Minibinder substitutions against a photolyase/cryptochrome alpha/beta domain

The target was a photolyase/cryptochrome alpha/beta domain-containing protein from Nitrosopumilaceae, possibly just one domain of it.

Target sequence: MSKYKKTLFIFRRDLRLEDNTGLIYALKNSNEVIPCFILDIDILGNLKKSRLRIKFLNESLKDLNEQLIKRKTNLRIFRGRSEEIIEKIILENKIDGVFLNGDYTKFAQLKENKIKKICNQKKYRF

The site combined hydrophobic target residues, including L39, I41, L44, I54, L61 and I77, with the polar N58 and the basic R51, K62 and R79. A 76-residue minibinder met it with helices 1 and 3.

Starting binder: DPHFIDKEIFYFLMDKFIELAENNGSKKAAKGKKKGMKKFNKIMKRAKKMSDEEFYDEMMDLSEELLDAIEEIENQ

Folding the sequences together gives this model.
């Protein structure tokens, strides 16, 4: 029996399956992993000045989803500020663990800490 | 649905536009939402006759128009 029943893996800048340390860990320790991407207005706000970045994001997500479909799953897309929606995602999908890879940007770490705080306050494993 | 990511990105940019317009007291929010949804609905009426590449191109063009509108509000 795996340590977790159903977990959420949140892709960020690591839009790939190969050498994805956090995803590998989630897969080894969960009966089911829901792979997702959160379209977060605070994180993606800088896309306004680069049309190539929005096309790149779209194409990257489509490519990632095609790879996930080949592995008999699919990418879930959520919209909203991560800290505002994460509890709803957890409750609605019966998630008992949340995984993501670390990100060294100061802004990404702030979002990561907010998610971790919510998980700790609600006694979910992070 | 081969188009779901294209649509989610459009909805995301629409959400961004509406939030910025409302936060800045812009009267463009209702007008921009109506214009964006009208163009989206026109694309959706033709979607069954489009290749996936054609749908992507049309949705990216629409999303670029939203990016223009977002930038305009932020530069005010």
């Amino acid at each position: 029996m795996s340590k977790y029943k159903k977990t959420l893996f949140i892709f960020r800048r690591d839009l790939r399956l190969e050498d994805n340390t956090g995803l590998i860990y989630a897969l080894k320790n969960s009966n089911e992993v829901i792979p997702c991407f959160i379209l977060d207005i605070d994180i993606l706000g800088n896309l306004k000045k680069s049309r190539l970045r929005i096309k790149f994001l779209n194409e990257s997500l489509k490519d990632l989803n095609e790879q996930l479909i080949k592995r008999k799953t699919n990418l879930r897309i959520f919209r909203g500020r991560s800290e505002e929606i994460i509890e709803k995602i957890i409750l609605e999908n019966k998630i008992d663990g949340v995984f993501l890879n670390g990100d060294y940007t100061k802004f990404a770490q702030l979002k990561e800490n907010k998610i971790k705080k919510i998980c700790n306050q609600k006694k979910y494993r992070f | 649905d081969p188009h779901f990511i294209d649509k989610e990105i459009f909805y995301f940019l629409m959400d961004k536009f509406i939030e910025l317009a409302e936060n800045n007291g812009s009267k463009k929010a209702a007008k921009g939402k109506k214009k964006g949804m009208k163009k989206f609905n026109k694309i959706m009426k033709r979607a069954k006759k489009m290749s996936d590449e054609e749908f992507y191109d049309e949705m990216m063009d629409l999303s670029e128009e939203l990016l223009d509108a977002i930038e305009e509000i932020e530069n005010q």

Every structure and outcome here was computed, and none was measured. Each variant was made from the best design so far, and substituted residues always belong to the binder.

1. S63->F replaced a helix 3 serine that had no steady target contact. Carrying it, the binder was probably weaker than the starting design. The ring reached target L47 and I54, but binder E19 lost target R81 and binder Y56 lost target E59. Accommodating the ring may have cost more than it gained.

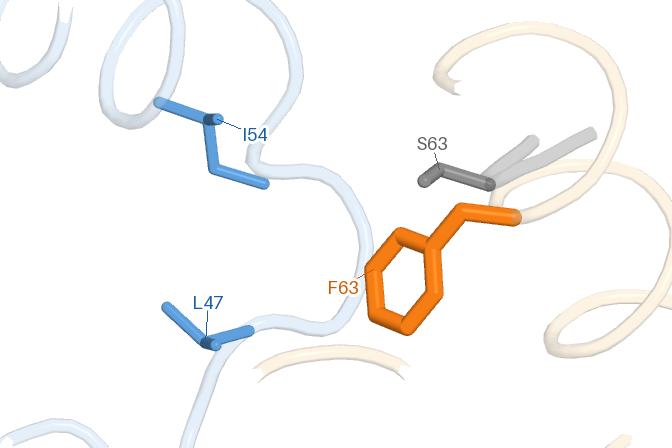
S63->F near target L47 and I54, with the old binder laid onto the new pose, the old side chain gray, the new one orange and target residues blue. These views use one predicted model apiece and draw its polar contacts as dashes; the text counts only contacts that most of the models share.

2. E19->L replaced a helix 1 glutamate that touched target I41 and paired with R81, while E74->Y changed a helix 3 residue without steady contact. This binder underperformed the starting design in the predictions. The leucine only grazed its former partners, and the tyrosine skimmed target N46. The lost salt bridge was a plausible cause, though neither substitution was tried alone.

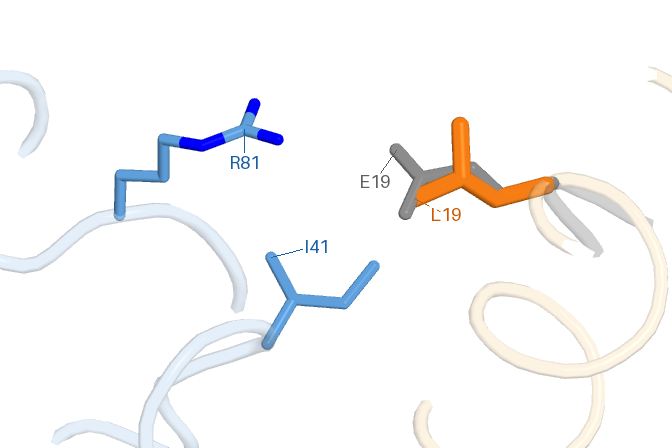
E19->L with target I41 and R81.

3. Y11->V shortened a helix 1 residue lying against target R79, and L67->F enlarged a helix 3 residue touching target R51 and I54. The variant was expected to bind about as well as the starting design, which was kept. The pose shifted, with valine still against target R79 and phenylalanine now at target K48 and K49. New hydrophobic contacts may have offset the salt bridges lost by binder D15 and E19.

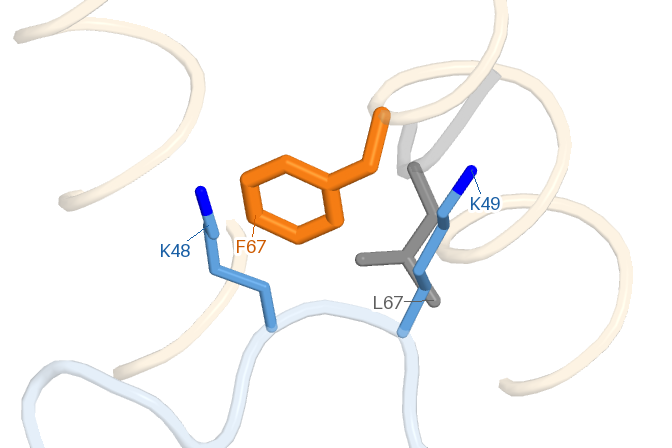
L67->F with target K48 and K49, the old binder laid onto the new pose.

4. D6->N neutralized a helix 1 aspartate that hydrogen-bonded to target N58 and paired with K62, while L67->G removed the side chain touching target R51 and I54. This form was predicted to perform worse than the starting design. Asparagine kept the hydrogen bond but not the salt bridge, and glycine hardly reached target I54. Either loss could have mattered, as could glycine's tendency to destabilize helices.

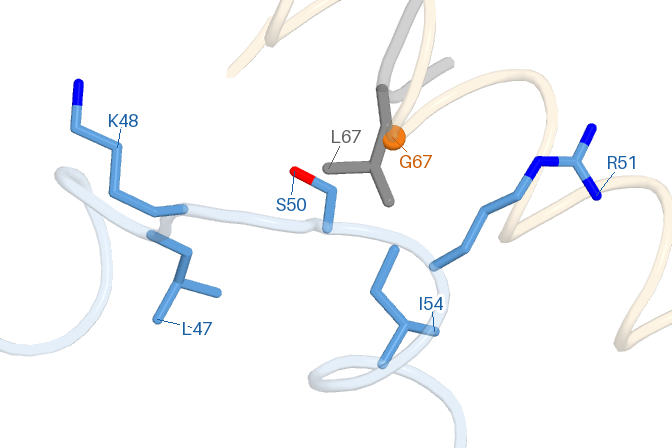
L67->G with target L47, R51 and I54.

5. I5->A trimmed a helix 1 isoleucine nestled against target N58, L61 and K62. The result was probably a weaker binder than the starting design. Alanine retained only target L61, suggesting that a methyl group was too small to fill this space.

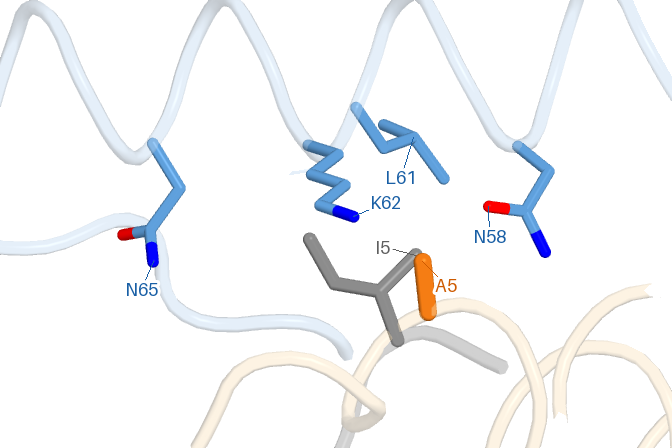
I5->A with target N58, L61, K62 and N65.

6. E64->L replaced a helix 3 glutamate that lay against target R51 and shared a backbone hydrogen bond with it. This binder outperformed the starting design in the predictions and became the best design so far. Leucine kept the packing without the hydrogen bond, while binder I9 gained target L57 and binder M60 gained target I54. It probably suited the arginine's aliphatic stem and let the helices settle closer.

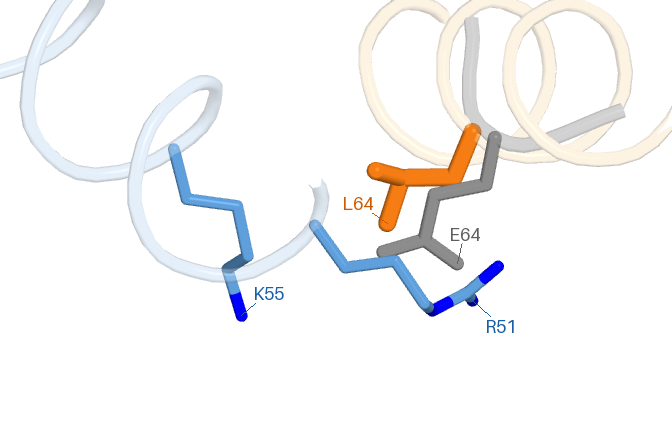
E64->L with target R51 and K55.

7. Y11->D and L13->Y changed helix 1 residues touching target R79 and I54, respectively. The variant was expected to bind far less tightly than the best design so far. It adopted a different pose, with the aspartate making no steady contact and the tyrosine only brushing target L39 and N58. Crowding at position 13 or lost packing at 11 could have been responsible.

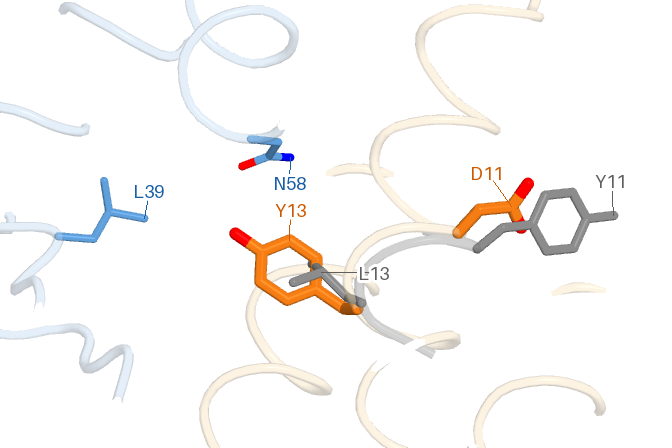
L13->Y and Y11->D with target L39 and N58, the old binder laid onto the new pose.

8. I18->L altered a helix 1 residue with no steady target contact. The predicted performance was on a par with the best design so far, and the substitution was not kept. Leucine also stayed clear of the target, presumably explaining the indifference.

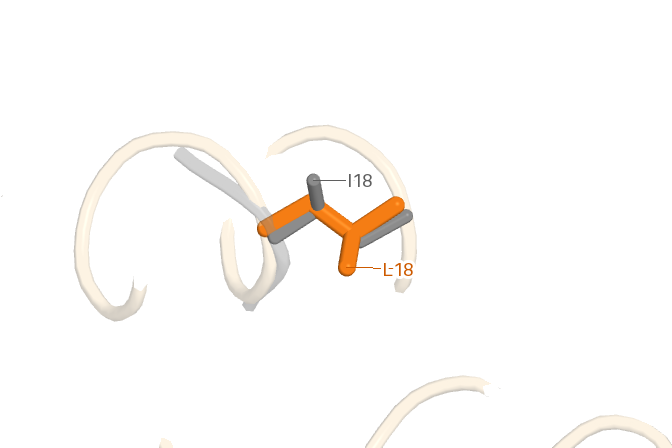
I18->L, with no target residue close enough to draw.

9. Y11->F removed the hydroxyl from the ring against target R79, and K48->P changed a binder helix 2 residue without steady contact. The binder was probably no different from the best design so far, and neither change was retained. Phenylalanine still met target R79, so the hydroxyl appeared dispensable, while the proline stayed off the interface.

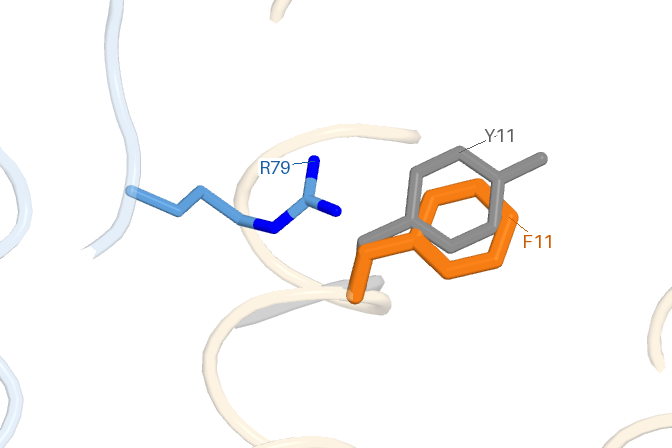
Y11->F with target R79.

10. E74->D shortened a helix 3 glutamate that just grazed target G45. In the predictions it performed like the best design so far, which stood. Aspartate made no steady contact, but there had probably been little to lose.

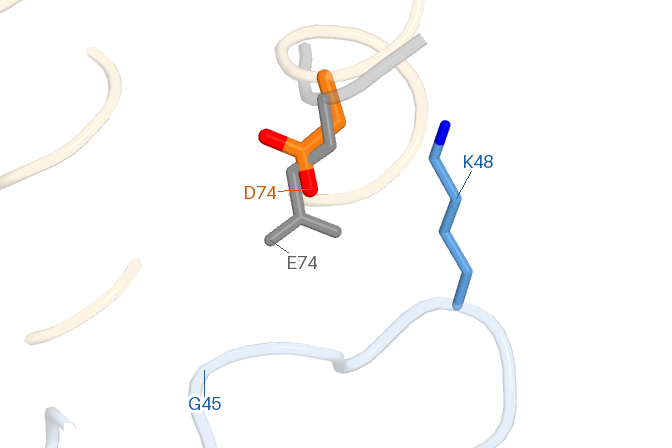
E74->D with target G45 and K48.

11. F4->Y added a hydroxyl to the helix 1 ring resting on target I77. The variant was expected to bind as well as the best design so far and was not adopted. Tyrosine kept the packing and hydrogen-bonded to the backbone of target I77, perhaps only repaying the cost of taking its hydroxyl out of water.

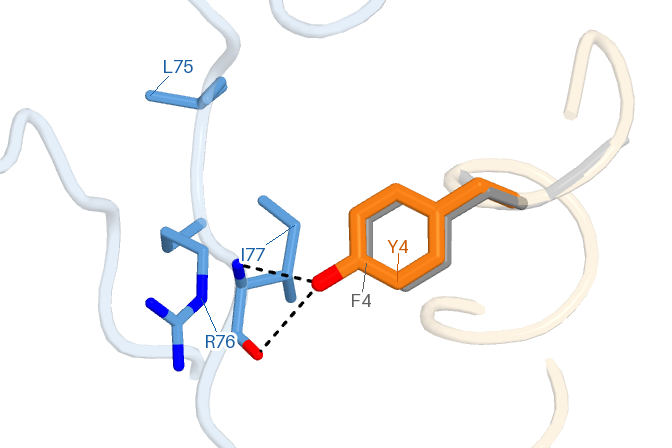
F4->Y with target L75, R76 and I77.

12. D6->L replaced the aspartate bonded to target N58 and K62, and F12->M replaced the helix 1 ring among target L39, D40, I41 and L44. This form was predicted to fare worse than the best design so far. Leucine merely rested against target N58, methionine lost target D40, and binder Y56 let go of target N58 and E59. As in variant 4, losing the charge at position 6 was a plausible but unisolated cause.

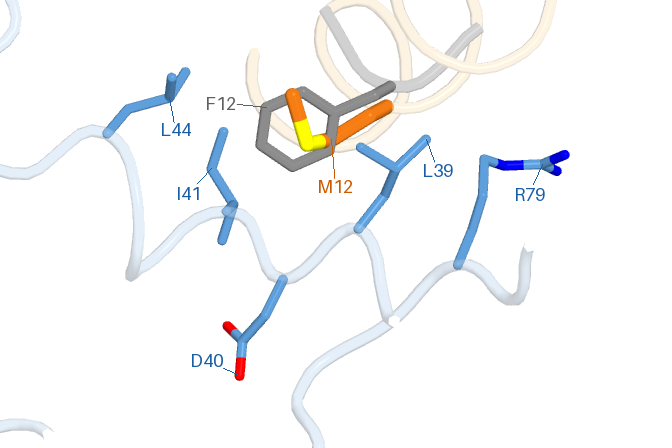
F12->M with target L39, D40, I41 and L44.

13. I5->E put a charge where isoleucine touched target L61, K62 and N65, and Y11->W enlarged the ring against target R79. The binder was probably far weaker than the best design so far. It could not be placed reliably, leaving no contacts to interpret. A carboxylate beside target L61 seemed unfavorable, but the tryptophan may have contributed.

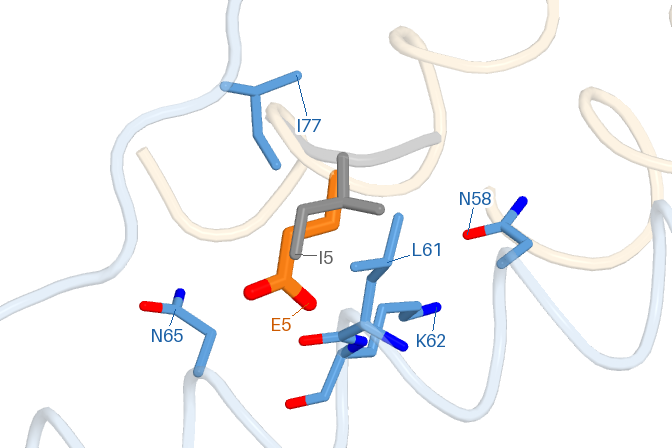
I5->E with target L61, K62 and N65, the variant laid onto the earlier design's pose.

14. E8->M replaced a helix 1 glutamate touching target I77 and paired with R79, while K16->L replaced a helix 1 lysine against target I41. The binder performed like the best design so far in the predictions, and both changes were dropped. Methionine lay along target I77, F78 and R79, perhaps compensating for the salt bridge, while leucine only skimmed target I41 and G45.

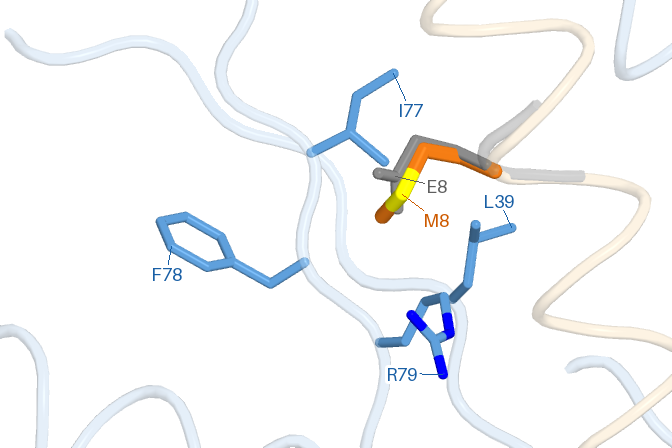
E8->M with target I77, F78 and R79.

15. I5->F enlarged the residue against target L61, K62 and N65. The variant was expected to bind less tightly than the best design so far. The ring kept those partners and added target I77, but binder D6, I9 and L13 lost packing with target K62, L39 and I54, respectively. It may have propped the helix away, making phenylalanine too large where alanine was too small.

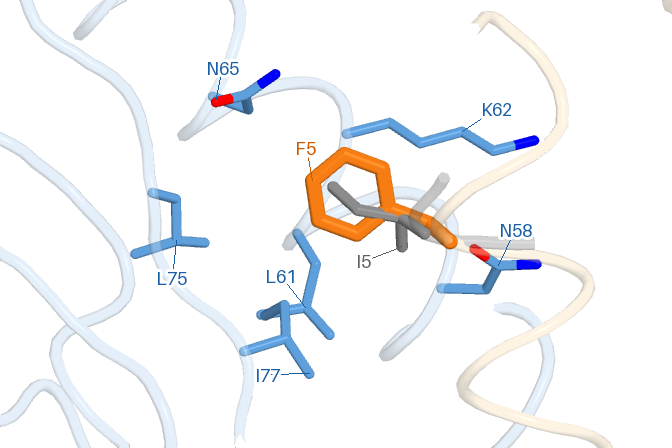
I5->F with target L61, K62, N65 and I77.

16. E8->D shortened the glutamate at target I77 and R79, and I9->F enlarged a helix 1 residue against target L39, L57 and N58. This form was predicted to perform far worse than the best design so far. No dependable binding arrangement emerged. Since position 8 had tolerated methionine, crowding at 9 seemed the likelier cause, although aspartate was never tested alone.

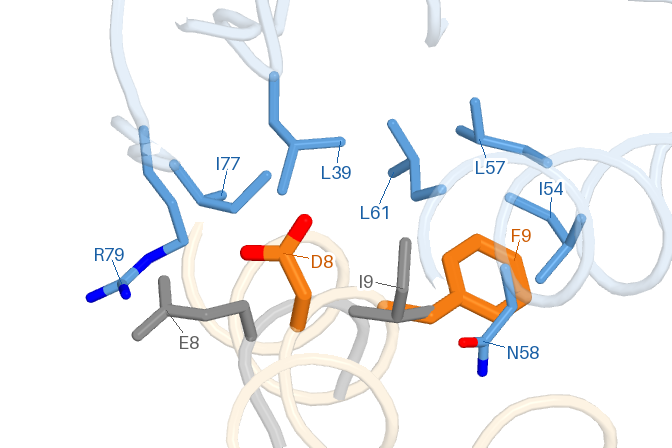
I9->F and E8->D with target L39, L57, N58, I77 and R79, the variant laid onto the earlier design's pose.

17. F12->W enlarged the ring among target L39, D40, I41 and L44, and D15->N neutralized a helix 1 partner of target R79. The binder was probably no different from the best design so far, which was retained. Tryptophan reached target I43, I54 and L57 and hydrogen-bonded to the backbone of target D40, while asparagine lost the salt bridge. These effects may have cancelled.

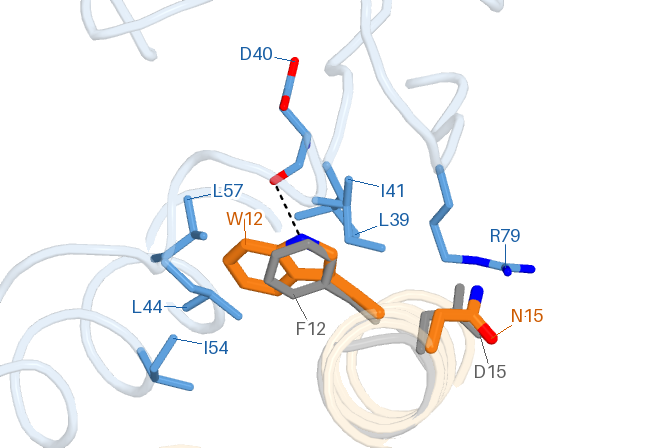
F12->W and D15->N with target L39, D40, L44, I54, L57 and R79.

18. F4->Y, at the ring on target I77, was combined with S63->F, at the serine without steady contact. This binder outperformed the best design so far in the predictions, and both were kept. Tyrosine again bonded to the backbone of target I77, while binder F63 and L64 both met target I54. Alone, F4->Y had been neutral and S63->F unfavorable, but the latter was tried before E64->L. The ring may have needed that neighboring leucine, the tyrosine, or both.

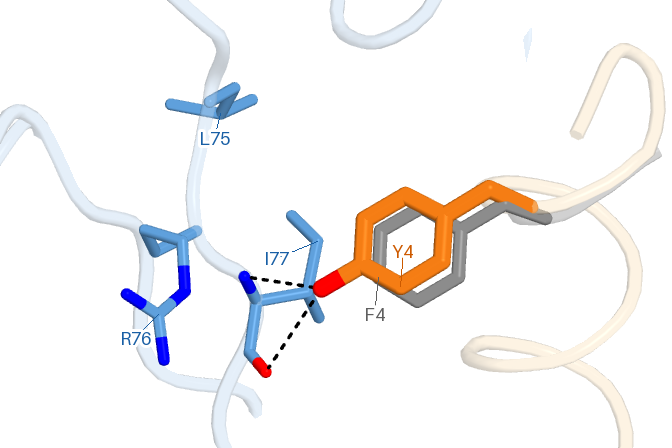
F4->Y with target L75, R76 and I77.

The best design overall carried F4->Y, S63->F and E64->L. It had a confidently modelled interface and was predicted to bind better than the start.

Final binder: DPHYIDKEIFYFLMDKFIELAENNGSKKAAKGKKKGMKKFNKIMKRAKKMSDEEFYDEMMDLFLELLDAIEEIENQ

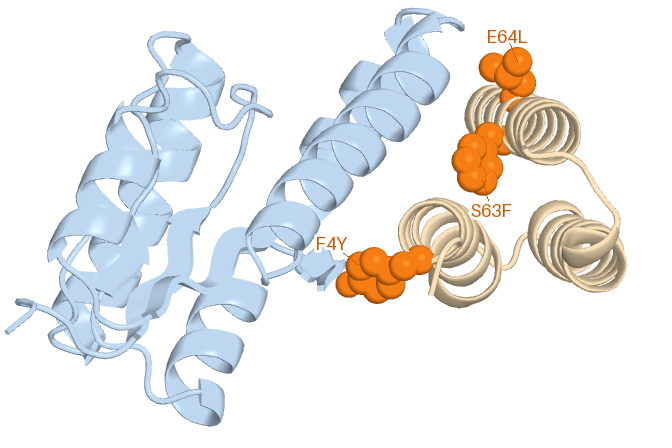
The final complex, with the target pale blue, the binder pale orange and side chains that differ from the start as orange spheres.

On helix 1, the predictions favored an aromatic residue at binder position 4 against target I77, isoleucines at 5 and 9, and a large hydrophobic ring at 12 near target L39 and L44. They also supported keeping binder D6 for target N58 and K62, and an uncharged packing residue at 11 beside target R79. That arginine paired with binder E8 and D15, though either could be given up when new packing came with the change.

On helix 3, the predictions favored a hydrophobic cluster of binder M60, F63, L64 and L67 around target I54, with binder D68 paired to target R51. They argued against alanine or phenylalanine at 5, and against phenylalanine at 63 without its accompanying substitutions. Less certainly, because these came in pairs, they disfavored a charge at 5, aromatic bulk at 9 or 13, and glycine at 67.